# Editing a minibinder against protein-L-isoaspartate O-methyltransferase

The target, a protein-L-isoaspartate O-methyltransferase from the Bacteroidota/Chlorobiota group: MTEDWKFERRRNRLVDDLREKGISDERVLAAVGRVPRHRFVEQAFLGRAYNDEALPIGLKQTISQPYTVAYQTQTLAPKRDERILEIGTGSGYQAAVLCEMGAKVYTVERMRGLFDKTAPLLRQLRYKASTRFGDGMQGWEAHAPYDGIIVTAGGIEIPDTLLQQLKMPEGTTPGGRMIIPVGPRHEQIMTYVMRLGENQFDSVEMEACRFVPLLSRTQS

The starting binder, 66 residues long: MARRPRMKLRYTSSEPNPDERERELAARFLLDLIRRFFPGQPFTIEAEESTTPDGRVVIEVDVEAR

The binder's first strand pairs with a target strand around S203 to E207. Its helix lies across target M194, L196, V204 and M206, between the loop bearing P174 and a patch formed by S24, Y71, Q74 and T75.

All structures and outcomes here are model predictions, untested by experiment. Each round edits the template, meaning the best design so far, and is compared with it.

## Round 1: Y11E and F37L

This pair is computed to be unfavorable. Binder Y11, on the first strand, hydrogen-bonds to target D202, whereas glutamate puts like charges together. In the helix, F37 touches target Y71, Q74, T75 and M206, but leucine keeps only M206. Repulsion and lost packing could both contribute.

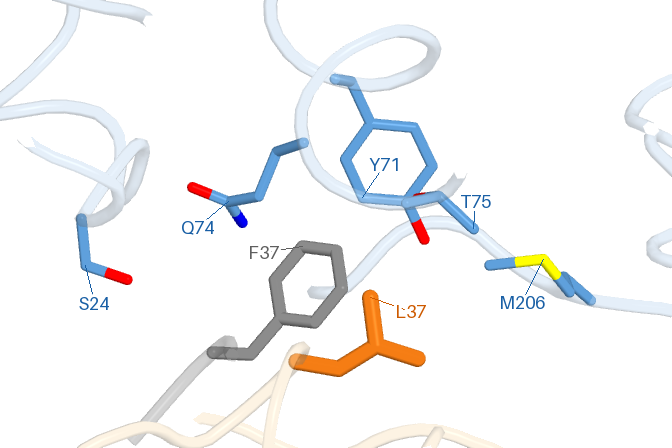
F37L beside target Y71, Q74, T75 and M206, with the old side chain gray, the new one orange and target residues blue. Only one of the repeated predictions is pictured each time, with dashes for its possible hydrogen bonds; the description keeps to bonds found in a majority of the models.

## Round 2: S14L and L30Y

The variant underperforms badly in silico. Binder S14, in the loop after the first strand, hydrogen-bonds to target F201 and D202, while L30 in the helix rests on target V204. Both replacements are bulkier and may crowd the interface, but the model cannot place the variant reliably enough to tell.

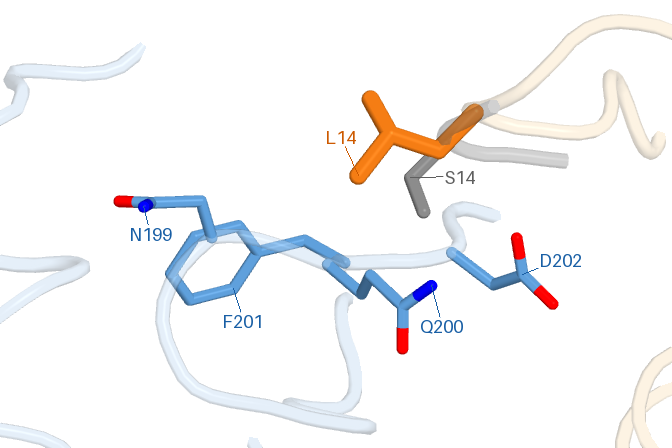
S14L with target Q200, F201 and D202.

## Round 3: L30R and R36K

These helix edits are computed to be strongly unfavorable. Arginine at binder position 30 only grazes target V204, giving up a hydrophobic contact and introducing a charge. K36 stays against target T75 and A77 but lacks the arginine's hydrogen bonds to Q74, T75 and Y192. The two effects cannot be separated.

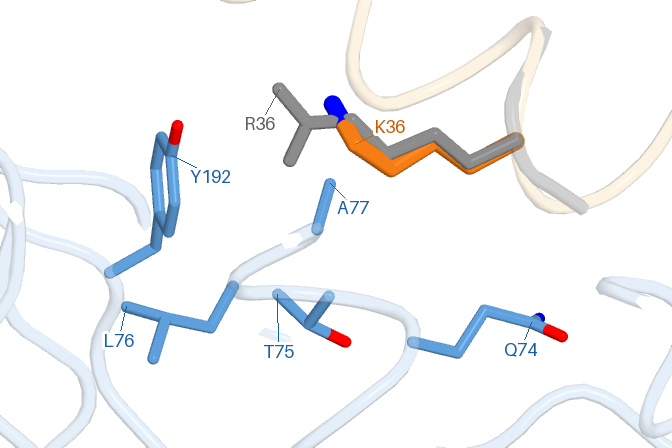
R36K among target Q74, T75, A77 and Y192.

## Round 4: Y11F and L33I

Together these underperform in silico. Binder F11 still lies against target D202 and V204, but without a hydroxyl it loses the hydrogen bond to D202. In the helix, I33 trades target M206 for Y192 and V204, and neighboring F29 rearranges its contacts. The missing hydroxyl or the repacking may be responsible.

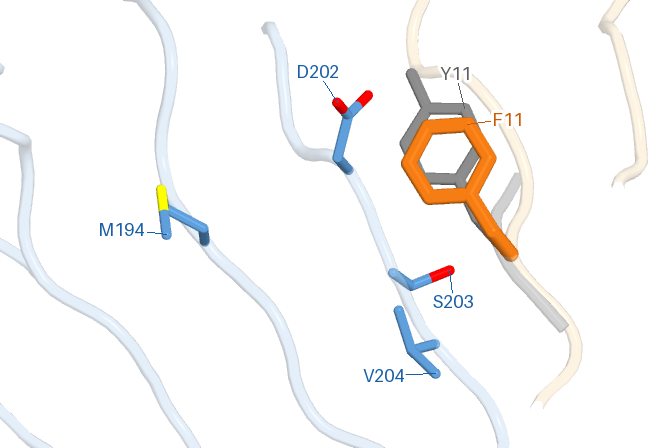
Y11F near target D202 and V204.

## Round 5: S14G and E15Q

This loop variant outperforms the template in silico. Binder G14 gives up serine's side-chain contacts but keeps the backbone hydrogen bond to target D202. Q15 settles against target Q200, which glutamate only brushed. Glycine may ease the loop's geometry, and glutamine removes a negative charge near an acidic stretch of target. Both edits are carried forward.

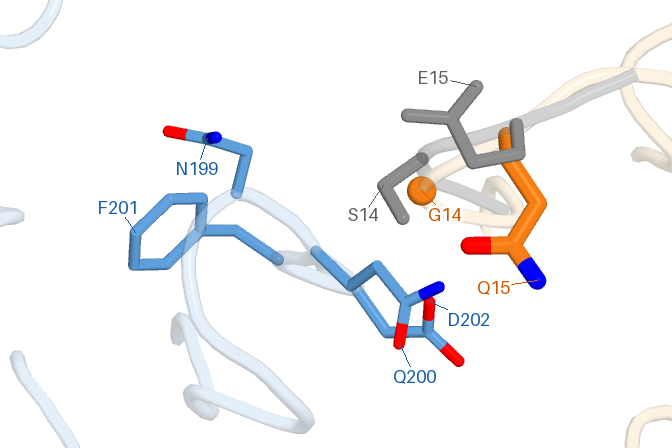
S14G and E15Q alongside target N199, Q200, F201 and D202.

## Round 6: L9Y and L30P

The computed effect is strongly unfavorable. Binder L9, on the strand, covers target V204 and M206, and L30 meets V204 from the helix. No trustworthy binding arrangement emerges for the variant. Proline tends to break helices, and tyrosine may be too large for the space that L9 fills.

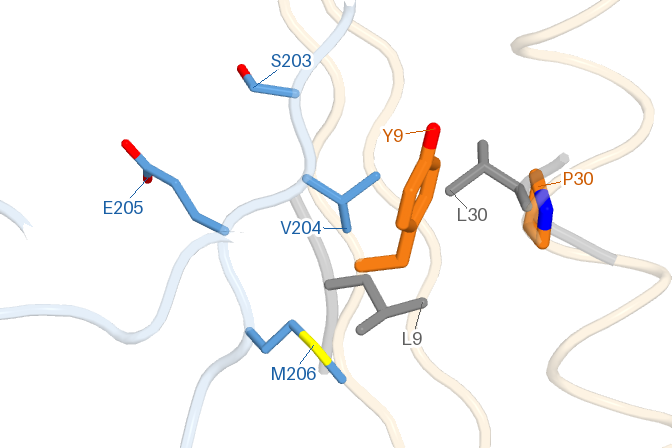
L9Y and L30P near target V204 and M206, with the variant laid onto the earlier design's pose.

## Round 7: E22V and F29Y

These helix edits are computed to be favorable. Binder position 22 has no persistent target contact before or after. Y29 keeps phenylalanine's contacts with target M194 and L196 but loses P174, and binder L33 loses target M206. Tyrosine adds a hydroxyl to a ring suited to this hydrophobic surface, but the contacts here do not explain the gain. Both edits join the template.

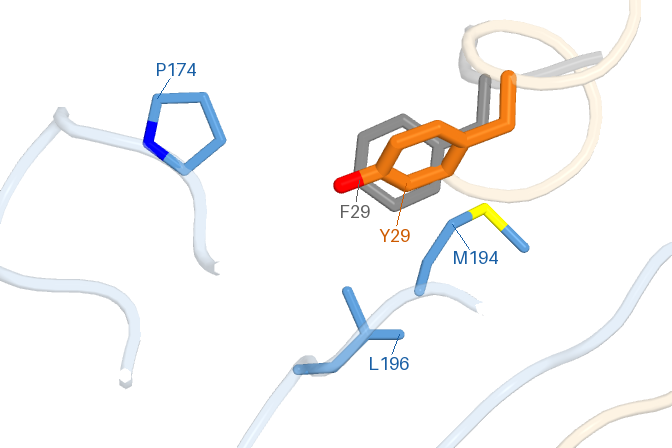
F29Y with target P174, M194 and L196.

## Round 8: M7L and F37M

In silico, this combination underperforms. On the binder strand, residue 7 only skims target Y71 and M206 as either methionine or leucine. M37 keeps target Y71, adds T75 and a backbone hydrogen bond to S24, and loses Q74 and M206. Meanwhile, binder R36 loses its backbone bonds to target S24 and Q74. This reshuffling leaves the cause unclear.

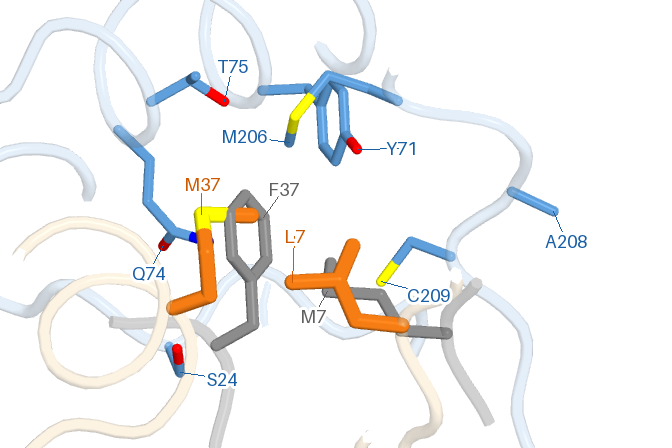
F37M and M7L around target S24, Y71, Q74, T75 and M206.

## Round 9: R10H and P39R

The pair is computed to be unfavorable. Binder H10 preserves the strand's backbone pairing with target E205. Just past the helix, R39 replaces proline's contact with target S24 by a salt bridge to D25. Exposed salt bridges often contribute little, and proline may help shape this loop, though the contacts show no obvious defect.

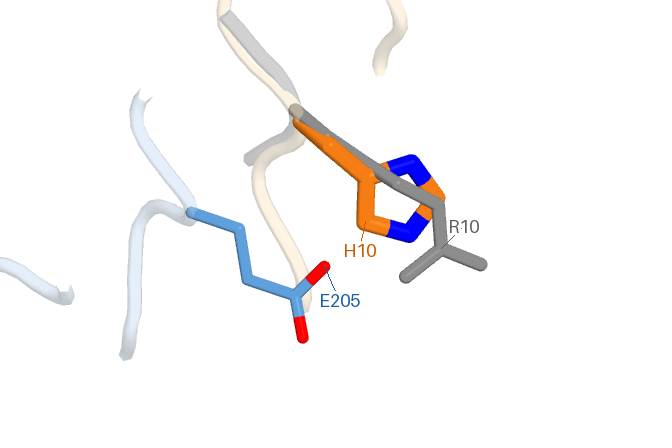
R10H opposite target E205.

## Round 10: R36A and F37M

This variant outperforms the template in silico. Binder A36 gives up arginine's contacts with target S24, T75 and A77, keeping a backbone hydrogen bond to Q74. M37 takes over the backbone bond to target S24 and nestles against Y71, Q74 and T75. Binder M7, Y11 and L25 also gain contacts, with target M206, M194 and P169 respectively.

F37M also appears in round 8, so its value may depend on its partners. A small neighbor could let the helix end sit more snugly. Both edits are kept.

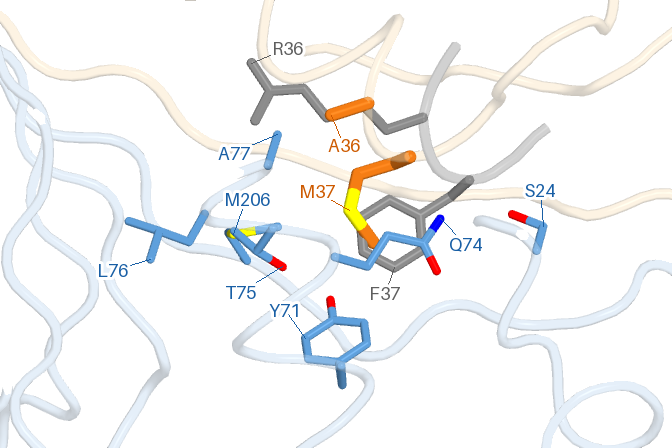
F37M and R36A beside target S24, Y71, Q74, T75 and A77.

## Round 11: L9R and L30Y

The outcome is computed to be unfavorable. Binder R9 abandons leucine's contacts with target V204 and M206, while Y30 still touches V204. The whole binder shifts, and R10 and T12 lose their backbone pairing with target E205 and S203. A charge on the strand's hydrophobic face plausibly unseats it, although the bulkier Y30 may contribute.

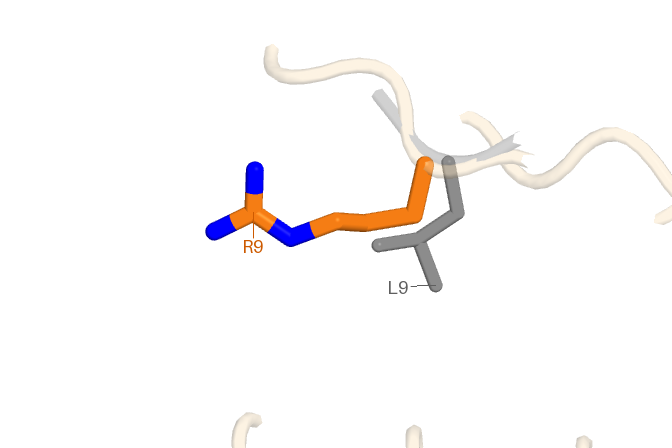
L9R, with the old binder laid onto the new pose and no target residue near enough to draw.

## Round 12: M7S and Y29F

This pair underperforms by a wide margin in silico. In the current template, binder M7 reaches target Y71, M206 and C209, and Y29 hydrogen-bonds to the backbone of target G175, G176 and R195. The short S7 makes no lasting contact. F29 retains most of the ring's packing but none of those hydrogen bonds. Either loss could be costly.

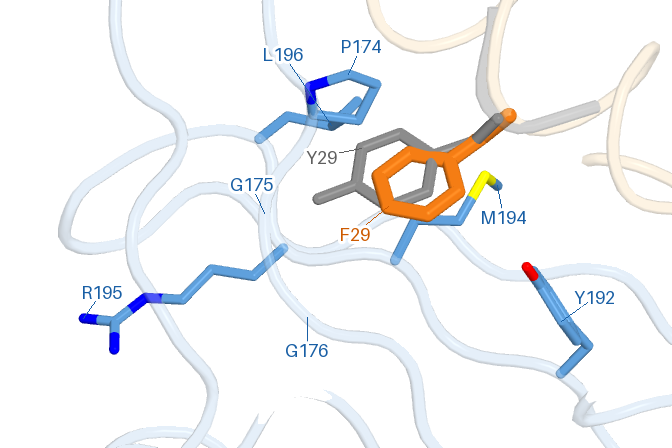
Y29F among target P174, G175, G176, Y192, M194, R195 and L196.

## Round 13: Y29A and A36L

The edits are computed to be highly unfavorable. Binder A29 keeps only target M194, forfeiting the hydrogen bonds and most of the packing. L36 loses the backbone bond to target Q74 and makes only glancing contacts around it. The helix appears to loosen at both places.

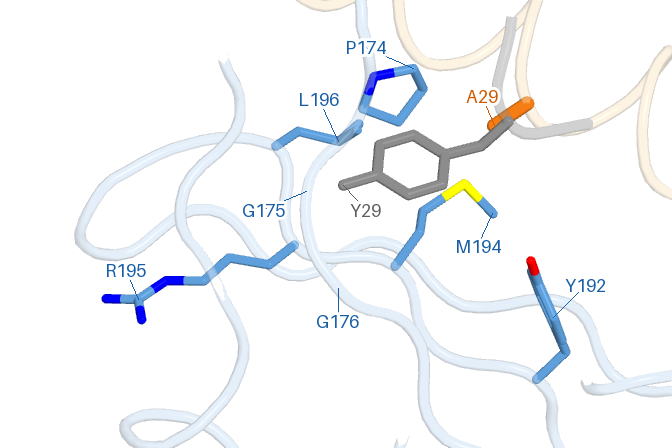
Y29A with target P174, G175, Y192, M194 and L196.

## Round 14: Y11K and E64V

In silico, the variant falls far below the template. Binder K11 forms a salt bridge with target D202 and still touches V204, but loses M194. Position 64, on the binder's third strand, has no stable target contact either way. Charge pairing may be a poor substitute for tyrosine's ring, though an effect of V64 on the fold remains possible.

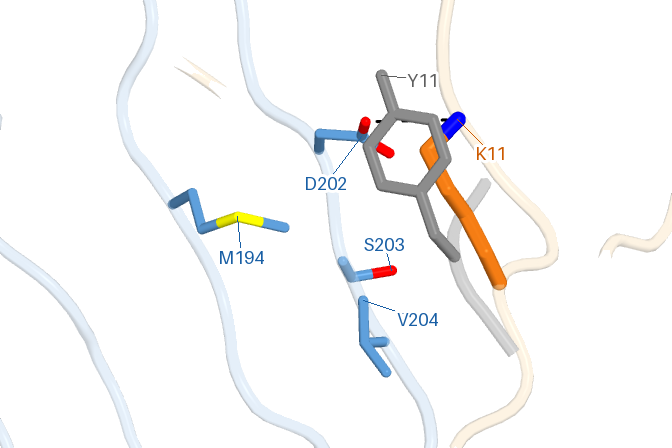
Y11K near target M194, D202 and V204.

## Round 15: A2L and Y29R

The computed effect is roughly neutral, and the template stays. Near the binder's N-terminus, L2 loses a marginal contact with target L214. R29 lies along target P174, Y192 and M194 and hydrogen-bonds to the backbone of P174 and G175. Arginine seems to supply both packing and a donor, as tyrosine does, despite losing target L196 and approaching positively charged R177.

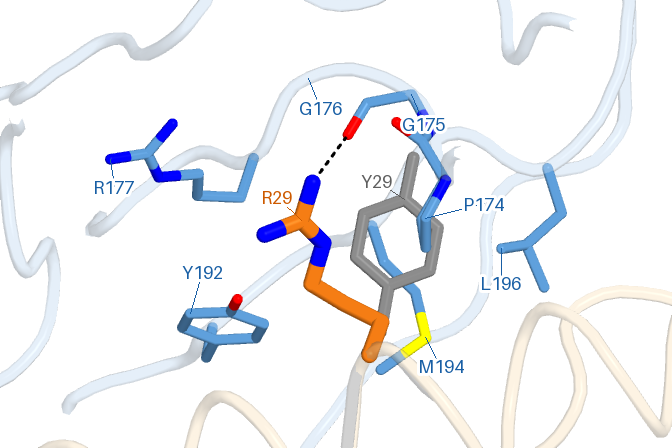
Y29R beside target P174, G175, R177, Y192 and M194.

## Round 16: Y11T and A36R

This combination underperforms severely in silico. Binder T11 hydrogen-bonds to the backbone of target S203 but loses M194, D202 and V204. Restoring R36 recovers target T75 and A77 at the expense of the backbone bond to Q74. Since earlier templates tolerate R36, the lost tyrosine is a likely contributor, though neither edit is isolated.

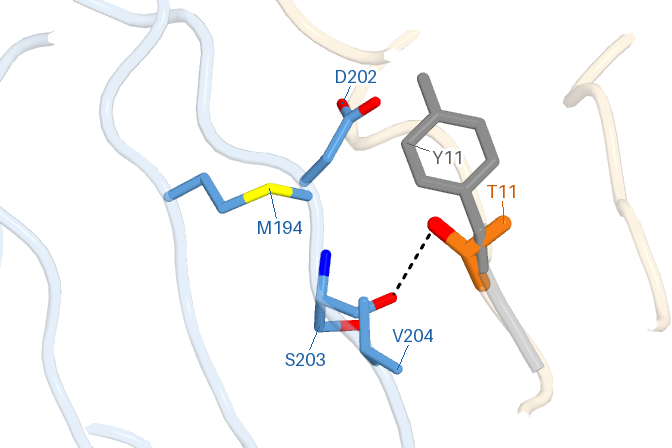
Y11T with target M194, D202, S203 and V204.

## Round 17: Y29F and M37F

Restoring both original phenylalanines is computed to be strongly unfavorable. Binder F29 again lacks the hydrogen bonds to target G175, G176 and R195. F37 keeps methionine's contacts and adds target M206, which binder M7 loses. The resemblance to round 12 suggests that Y29's hydroxyl matters, although both rounds carry a second edit.

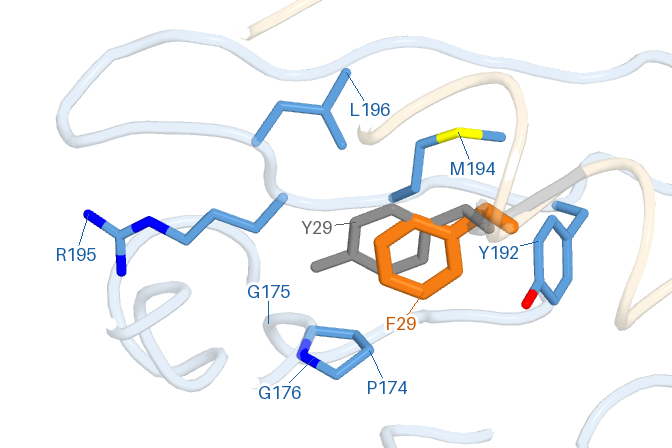
Y29F against target P174, G175, G176, Y192, M194, R195 and L196.

## Round 18: L9V and L25E

The variant greatly underperforms in silico, and its placement on the target is uncertain. In the template, binder L9 spans target V204 and M206, while L25 in the helix rests against target P169, T172, P174 and L196. Valine may be too short, and glutamate would bring a charge onto a largely nonpolar patch.

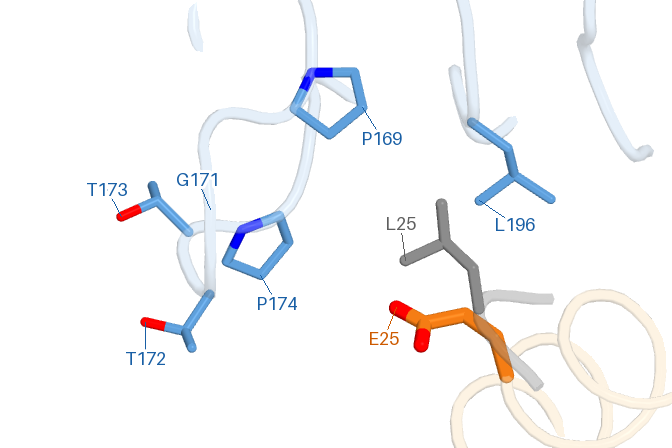
L25E near target P169, T172, P174 and L196.

## What the target wants from a binder

The best design comes from round 10 and carries S14G, E15Q, E22V, F29Y, R36A and F37M. It far outperforms the start in silico, with a confidently predicted interface.

Its sequence: MARRPRMKLRYTSGQPNPDERVRELAARYLLDLIRAMFPGQPFTIEAEESTTPDGRVVIEVDVEAR

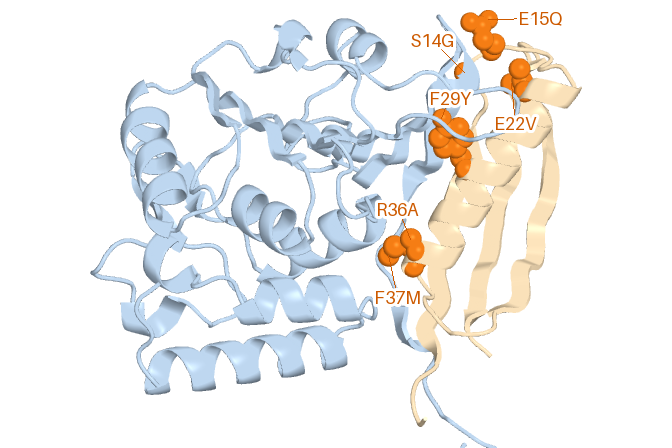
The whole final complex, with the target pale blue, the binder pale orange and side chains that differ from the start as orange spheres.

Because edits come in pairs, preferences at single positions are inferences. The predictions favor a binder strand whose residues 8, 10 and 12 pair through their backbone with target E207, E205 and S203. On that strand, they favor a long hydrophobic M7 near target Y71 and M206, and L9 over V204 and M206. Binder Y11 supplies both a ring for target M194 and V204 and a hydroxyl for D202. The loop that follows does best with G14 and Q15.

In the binder helix, the predictions favor leucines at 25, 30 and 33, covering the target's nonpolar surface from P169 and L196 to V204 and M206. Position 29 suits a large side chain that also donates hydrogen bonds to the target backbone around G175: tyrosine, or possibly arginine. At the helix end, a small A36 beside a flexible M37 suits target S24, Y71, Q74 and T75.

The predictions argue against charges at binder positions 9, 11, 25 and 30, proline or bulky rings at 30, and short side chains at 7, 11 and 29. They also caution against trading an existing packing contact for a salt bridge.